Substitutions in a minibinder against a heptose bisphosphate phosphatase

The target is D-glycero-beta-D-manno-heptose-1,7-bisphosphate 7-phosphatase from Pseudomonadota.

Target sequence: MKLIILDRDGVINQDRDDFVKSVDEWIPVEGSMDAVAFLTQAGYTVAVATNQSGIGRKYFTVQNLTEMHAKMHRLVRQAGGEINGIWFCPHTDADNCNCRKPKPGMIEDIIGRFNAQASETWLVGDSLRDLQAIDAVGGKPALVLTGKGKKTLSQHGHELPEHTQVFDTLLDFSQYIMQENAAPQAD

Starting binder sequence: MTVKEAAEELAELLQEELERRGINAEVLAEFIADIEVGSNWVDFLVPFYFPGFVIIKAITFEAEIDPNN

Co-folded model of the target and the binder:
Amino acid sequence: MKLIILDRDGVINQDRDDFVKSVDEWIPVEGSMDAVAFLTQAGYTVAVATNQSGIGRKYFTVQNLTEMHAKMHRLVRQAGGEINGIWFCPHTDADNCNCRKPKPGMIEDIIGRFNAQASETWLVGDSLRDLQAIDAVGGKPALVLTGKGKKTLSQHGHELPEHTQVFDTLLDFSQYIMQENAAPQAD
Amino acid sequence: MTVKEAAEELAELLQEELERRGINAEVLAEFIADIEVGSNWVDFLVPFYFPGFVIIKAITFEAEIDPNN
Repeated sequence: MKLIILDRDGVINQDRDDFVKSVDEWIPVEGSMDAVAFLTQAGYTVAVATNQSGIGRKYFTVQNLTEMHAKMHRLVRQAGGEINGIWFCPHTDADNCNCRKPKPGMIEDIIGRFNAQASETWLVGDSLRDLQAIDAVGGKPALVLTGKGKKTLSQHGHELPEHTQVFDTLLDFSQYIMQENAAPQAD
Repeated sequence: MTVKEAAEELAELLQEELERRGINAEVLAEFIADIEVGSNWVDFLVPFYFPGFVIIKAITFEAEIDPNN
């Protein structure tokens, strides 16, 4: 199973310092809807794994989140893509859960449910904890420089997981994946 | 039927199926959202509450839908 896991905030939609709390606050990153479409067309199963501590903090509800995610699905489908599932962790750090990234609980569940191989699975994120979560299962970390990505690179570049690949945007990542699928293979 | 009534019926069906399969998860109709509505179907986005985390899945429900819902 060809699997790519995406962080949501800063990768698919524009990040906010004060949380994305409603449909109106959920705004796609330029090119990300097309990027998901390209990944789908390249034969990938696309899953989302997102930390949503705003739920645990009671800043917004699961209903608010589901409505935002319905908007996301509509926009992705309009571009010709599909999101095959969304995992979210509602917890804060104080909850000491096993699902909040950088812990790999959501990533492990995604890989298991889609019957994918961890070593061949990508996770695309904008923060160190995203890269750490996929690295913890032996997967492939990709850093995008949208959202918090430039800050992540400048502040944590020396401690990124080994073999982390860096891309300007999710669209650039998707184009790399399409080229990898079309590239002449080693004989 | 209305989109709300469809969401309630889907939640009941899913909860029965989860119980039948022994899956420890919960579906709540009030947290279901529609992605797209046709005359004979609705694509719903359904949160499944597992211990520890939530999985949101798109599910197509087939039923005749009132055009103003």

All structures and binding effects described here are computed, and none has been measured in a laboratory.

The first mutant changes aspartate 34 to proline in the binder's first strand, where Asp34 only grazes the target's Ala70. The substitution is predicted to improve binding, and this mutant becomes the working design. Pro34 lightly touches the target's Ala70 and Arg74, while binder Tyr49 loses its contact with target Val62. These contacts do not explain the gain, though proline may help by stiffening the local backbone.

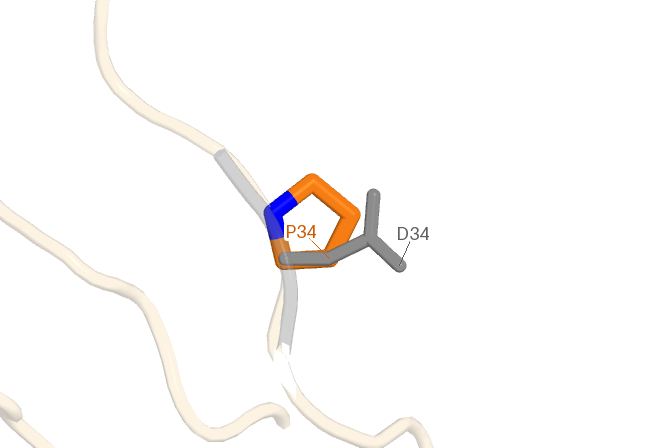
Aspartate 34 to proline, with the old side chain gray and the new one orange; target residues are blue in close-ups, but none is near enough to draw here. Each close-up shows one of several predicted models, with close polar atoms joined by dashes; the discussion ignores those that don't recur across predictions.

Next come phenylalanine 53 to asparagine and isoleucine 55 to alanine together. Phe53, in a loop, rests against the target's Trp87, Cys99, Met106 and Asp109, and Ile55, in the third strand, against its Trp87 and Arg113. This mutant scores far below the working design, and no reliable bound structure emerges. Stripping two hydrophobic side chains from around Trp87 is the likely cause, although their effects cannot be separated here.

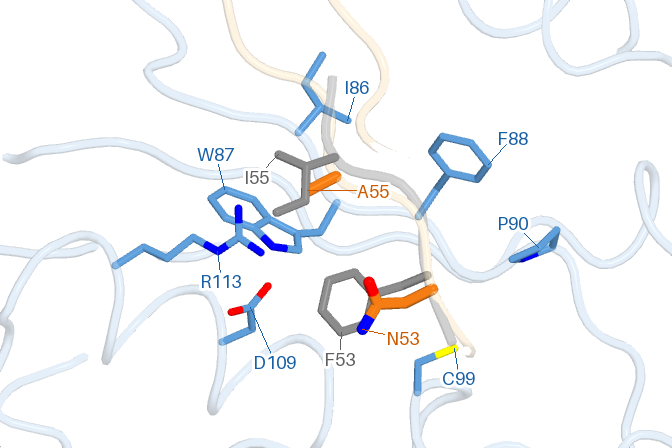
Phenylalanine 53 to asparagine and isoleucine 55 to alanine, near target Trp87, Cys99, Asp109 and Arg113.

Another mutant pairs glutamate 30 to leucine with phenylalanine 53 to asparagine. Glu30 is a loop residue that just brushes the target's Gln63. The pair is predicted to impair binding severely, and the binder cannot be placed with confidence. Suspicion falls on Asn53, which both double mutants share, but neither tests it alone.

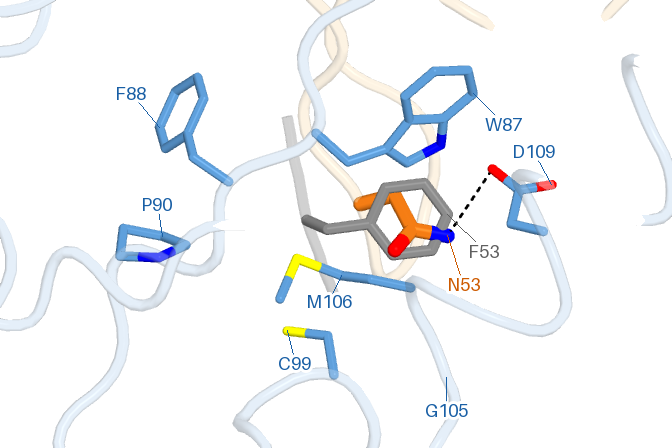
Phenylalanine 53 to asparagine, with target Trp87, Cys99, Met106 and Asp109.

Leucine 28 to threonine is combined with isoleucine 35 to threonine. The loop residue Leu28 scarcely reaches the target's Val62, whereas Ile35, in the first strand, lies against His73 and Arg74 on a target helix. The mutant is expected to be a much weaker binder, with no dependable model of the complex. Threonine may offer too little nonpolar surface to that helix, or losing Leu28 may unsettle the binder's own fold.

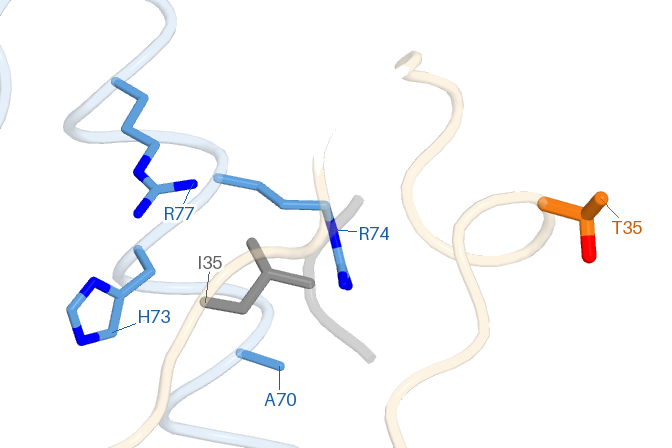
Isoleucine 35 to threonine, laid onto the earlier design's pose beside target Ala70, His73, Arg74 and Arg77.

Phenylalanine 53 to glutamine, on its own, replaces the ring that meets the target's Trp87, Cys99, Met106 and Asp109. It is predicted to be very harmful and leaves the binding mode unresolved. A polar amide probably suits this largely nonpolar patch poorly, since burying it means giving up hydrogen bonds to water.

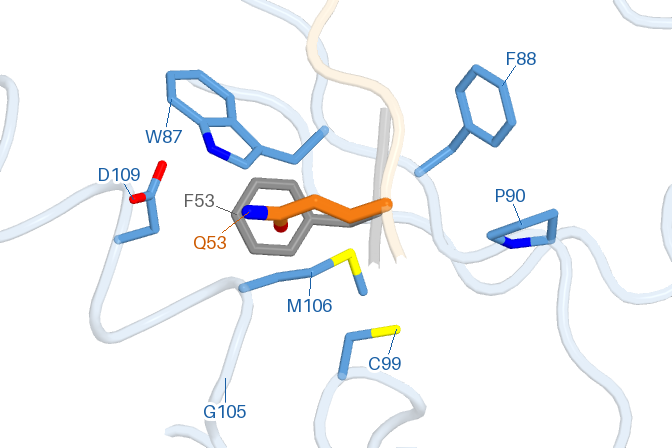
Phenylalanine 53 to glutamine, overlaid on the earlier design's pose with target Trp87, Cys99, Met106 and Asp109.

In the binder's second strand, proline 47 to threonine alters a residue in only slight contact with the target's Thr66. The result scores far below the working design and has no trustworthy placement. So small a contact does not account for the loss; perhaps the proline shapes the strand that faces the target.

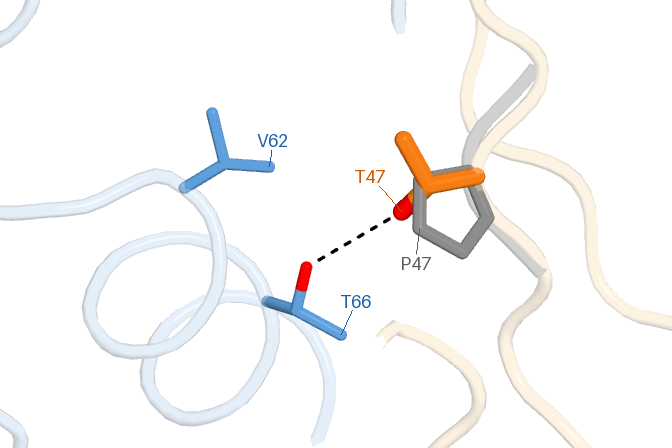
Proline 47 to threonine, beside target Val62 and Thr66.

Phenylalanine 53 to isoleucine exchanges the ring on the target's Trp87 patch for a branched aliphatic side chain. Binding is predicted to be greatly impaired, and the new contacts are too uncertain to read. In this version of the binder, hydrophobic character alone is apparently insufficient, possibly because isoleucine covers less surface.

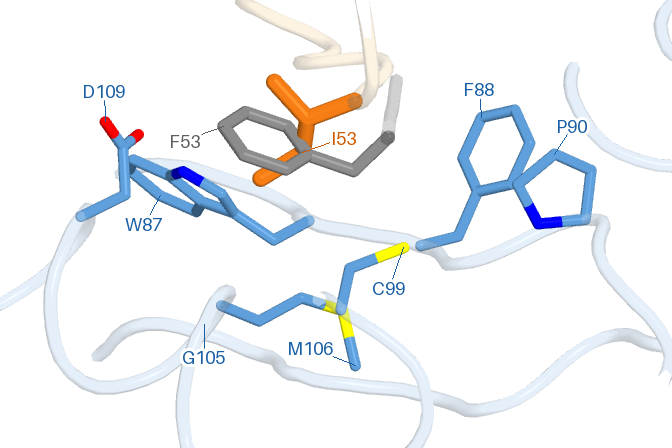
Phenylalanine 53 to isoleucine, among target Trp87, Cys99, Met106 and Asp109.

Leucine 45 to lysine affects a second-strand residue that nestles against Thr66, His69, Ala70 and His73 of the target helix. A far weaker binder is expected, and the modelling settles on no clear complex. Leucine spans successive helical turns here, and a charged amine would probably be costly to bury in its place.

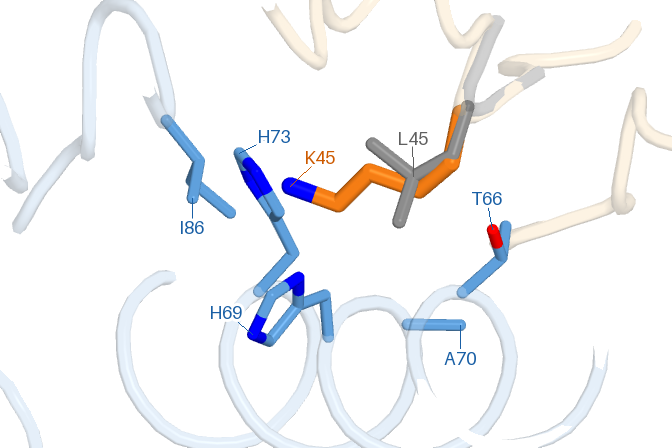
Leucine 45 to lysine, placed on the earlier design's pose with target Thr66, His69, Ala70 and His73.

Phenylalanine 50 to aspartate changes a binder loop residue that leans on the target's Arg113. This substitution is predicted to be very harmful, with no convincing bound arrangement. An acid beside arginine might form a salt bridge, but arginine also offers a flat guanidinium group and an aliphatic stem, which the aromatic ring seems to suit better.

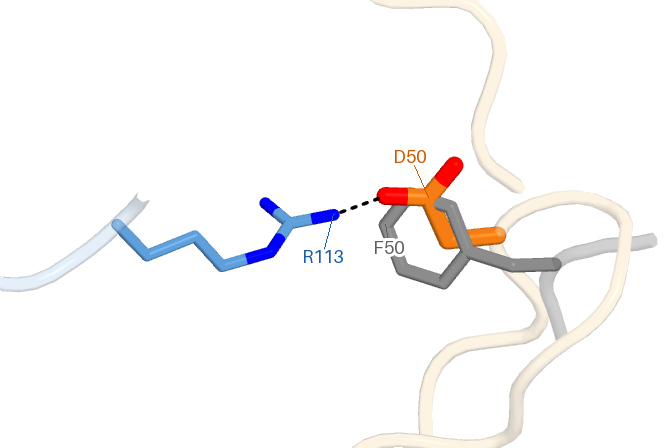
Phenylalanine 50 to aspartate, next to target Arg113.

Valine 54 to glutamate falls in the third strand, where Val54 both packs against the target's Phe88 and shares a backbone hydrogen bond with it. The mutant scores below the working design. The binder shifts, leaving Glu54 in faint contact with the target's His91, Cys97 and Cys99. Binder Ile56 takes up a backbone bond to Phe88, and Ile55 and Lys57 reach target Met106 and Trp87, respectively. However, binder Phe50 leaves Arg113, and Phe53 leaves Trp87 and Cys99. Valine probably helps hold the paired strands in register.

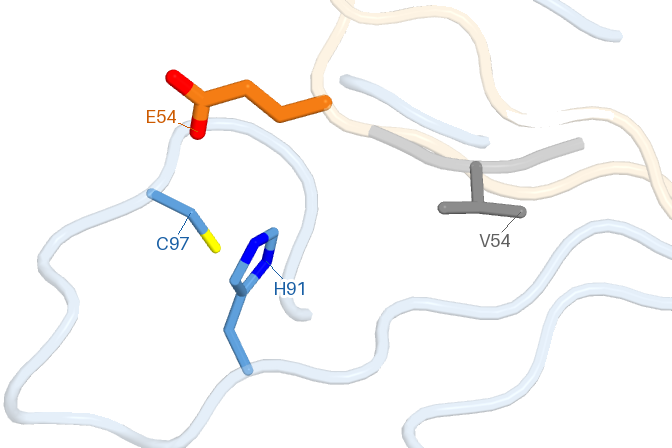
Valine 54 to glutamate, with the old binder laid onto the new pose near target His91 and Cys97.

Phenylalanine 31 to asparagine replaces a loop residue lying against the target's Val62 and Gln63. It is predicted to improve binding greatly and joins Pro34 in the working design. Asn31 keeps the Val62 contact, hydrogen bonds to the backbone of Gln63, and bonds through its own backbone to target Thr66. Binder Ala33 now meets the target's Thr66 and Glu67, and Ile35 reaches its Arg77. The smaller, polar residue likely lets this stretch settle closer along the helix.

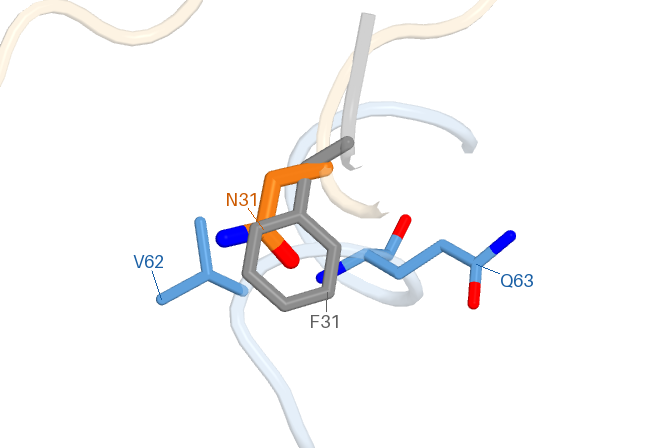
Phenylalanine 31 to asparagine, with target Val62 and Gln63.

Aspartate 43 to glutamate lengthens a second-strand side chain that forms a salt bridge with the target's Arg77. The change is predicted to be harmless but brings no clear gain, so it is not kept. Glu43 retains the bridge, while binder Ile35 loses touch with Arg77. The charge appears to matter more than the exact length.

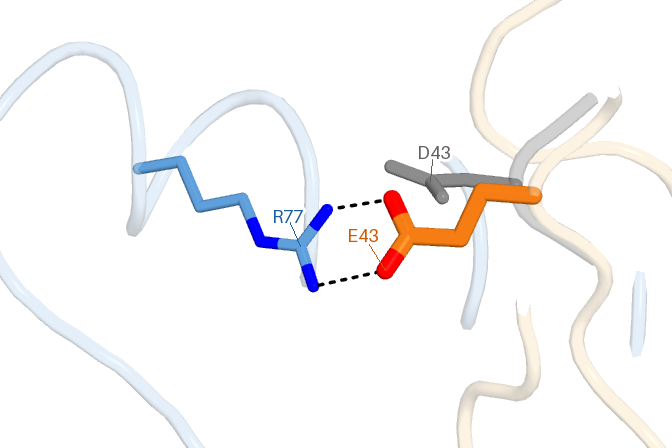
Aspartate 43 to glutamate, facing target Arg77.

Proline 47 to tyrosine comes together with phenylalanine 50 to alanine. In the working design, Pro47 now sits against the target's Val62 and Thr66, and Phe50 against its Arg113. The double mutant is expected to be a much weaker binder, and its position on the target is uncertain. Tyrosine could crowd the helix and alanine could leave Arg113 uncovered; both positions were sensitive earlier, so either may be responsible.

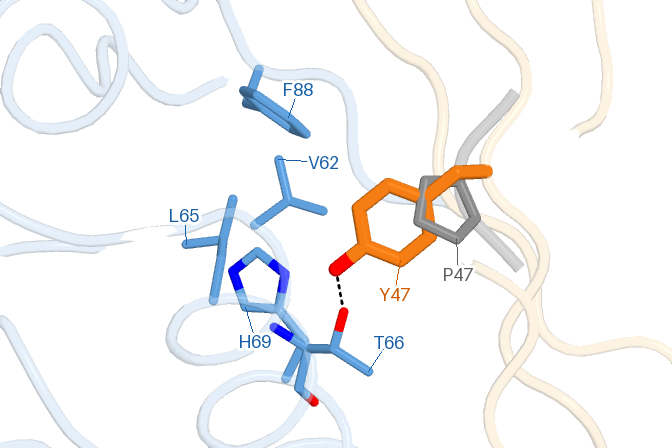
Proline 47 to tyrosine, near target Val62, Thr66, His69 and Phe88.

Phenylalanine 53 to isoleucine is now tried with Asn31 present, the ring still touching the target's Trp87, Cys99, Met106 and Asp109. This time the mutant scores about level with the working design, which keeps Phe53. Ile53 holds all of those contacts except Cys99. The two isoleucine mutants differ only at position 31, which suggests that better anchoring on the helix makes the smaller side chain tolerable.

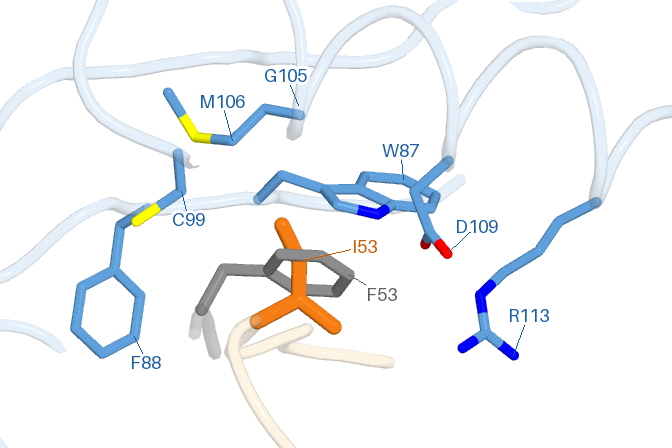
Phenylalanine 53 to isoleucine, with target Trp87, Met106, Asp109 and Arg113.

Lysine 57 to arginine changes a third-strand residue that only skims the target's Asn84. Predicted binding is essentially unchanged, and lysine stays. Arg57 hydrogen bonds to the backbone of Asn84, but such a bond at the rim probably adds little because water competes for it.

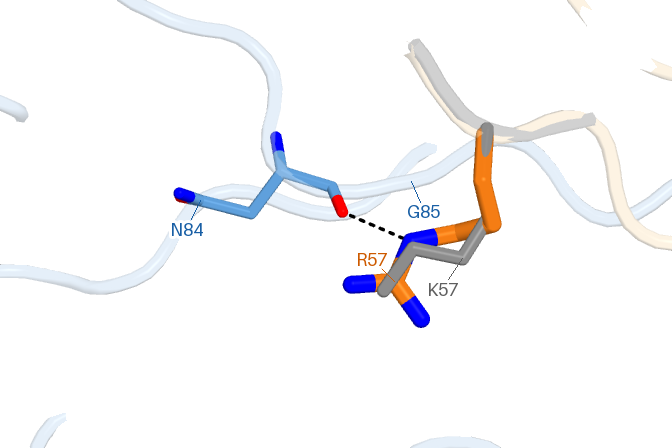
Lysine 57 to arginine, beside target Asn84 and Gly85.

Isoleucine 35 to valine takes one carbon from a side chain touching the target's Ala70, His73, Arg74 and Arg77. The substitution is predicted to be harmless, with no real benefit, and is not carried forward. Val35 loses Arg77 but keeps the other contacts and a backbone hydrogen bond to Arg74. A branched nonpolar residue of either size seems adequate.

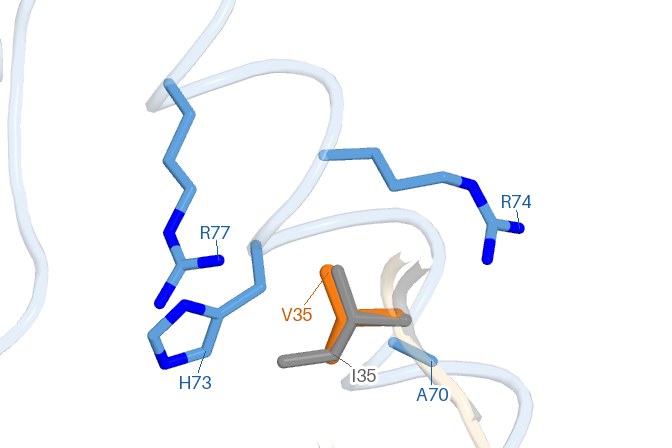
Isoleucine 35 to valine, against target Ala70, His73, Arg74 and Arg77.

Glycine 52 to asparagine is paired with isoleucine 56 to glutamate. The loop residue Gly52 grazes the target's Pro90, His91 and Cys99. Ile56, in the third strand, contacts the target's His69 and Phe88 and pairs backbones with its Ile86. The mutant scores above the working design, and both substitutions are kept. Asn52 makes the same faint contacts as glycine, while Glu56 preserves those of isoleucine and adds hydrogen bonds to target Thr66 and His69. Binder Pro34 also gains a backbone hydrogen bond to target Arg74, and Leu45 regains contact with Thr66. Glutamate plausibly ties the strand to polar groups on the helix, although its contribution is not isolated from that of Asn52.

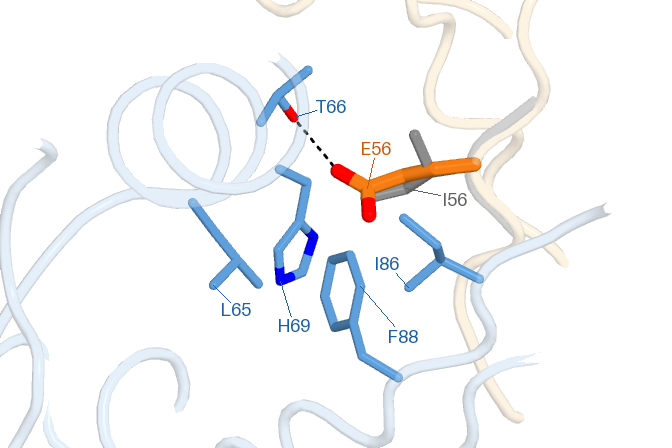
Isoleucine 56 to glutamate, among target Thr66, His69, Ile86 and Phe88.

Proline 47 to histidine again replaces the second-strand residue resting on the target's Val62 and Thr66. It is predicted to impair binding and is set aside. His47 hydrogen bonds to Thr66 and touches target Phe88, but binder Glu56 loses those very interactions, and Ala33 parts from target Glu67. The histidine seems to compete with Glu56 for the same partners.

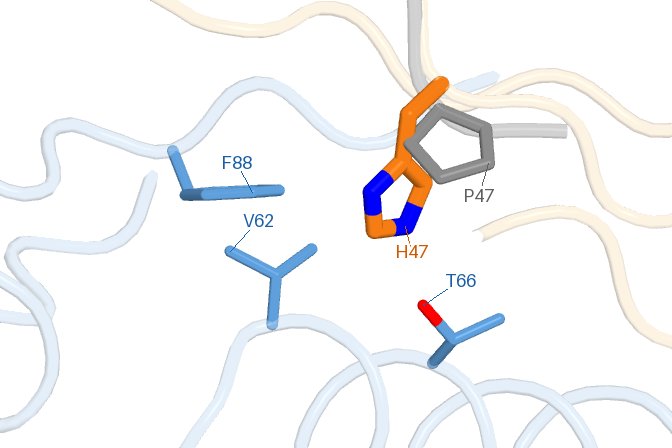
Proline 47 to histidine, with target Val62, Thr66 and Phe88.

The best design of the series carries Asn31, Pro34, Asn52 and Glu56. It is expected to be a far stronger binder than the starting design, and its interface is modelled with confidence.

Best binder sequence: MTVKEAAEELAELLQEELERRGINAEVLAENIAPIEVGSNWVDFLVPFYFPNFVIEKAITFEAEIDPNN

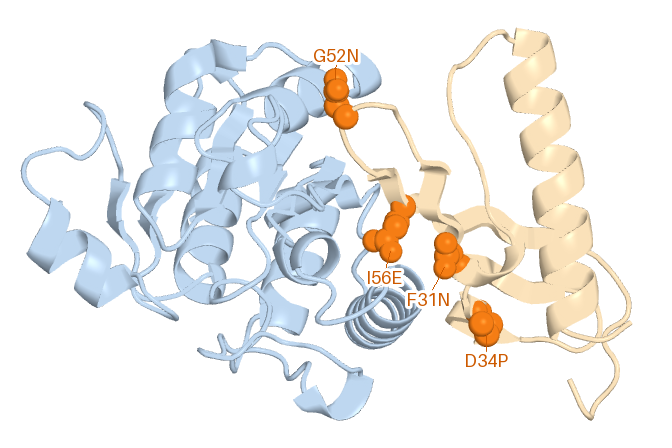
The whole final complex, with the target pale blue, the binder pale orange and the side chains that differ from the start as orange spheres.

Along the target helix from Val62 to Arg77, the predictions favor a binder with asparagine over phenylalanine at 31, proline at 34 and 47, isoleucine or valine at 35, leucine at 45, and an acid at 43 to meet Arg77. Beside the target strand from Ile86 to Phe88, they favor backbone pairing through binder Val54 and Glu56, the latter also bonding to the helix and tested only alongside Asn52. Around the target's Trp87 and Arg113, they favor hydrophobic cover from binder Phe50, Phe53 and Ile55, with isoleucine tolerated at 53 only once Asn31 is present. They argue against a charge at 45, 50 or 54, a polar amide at 53, and every replacement tried for Pro47.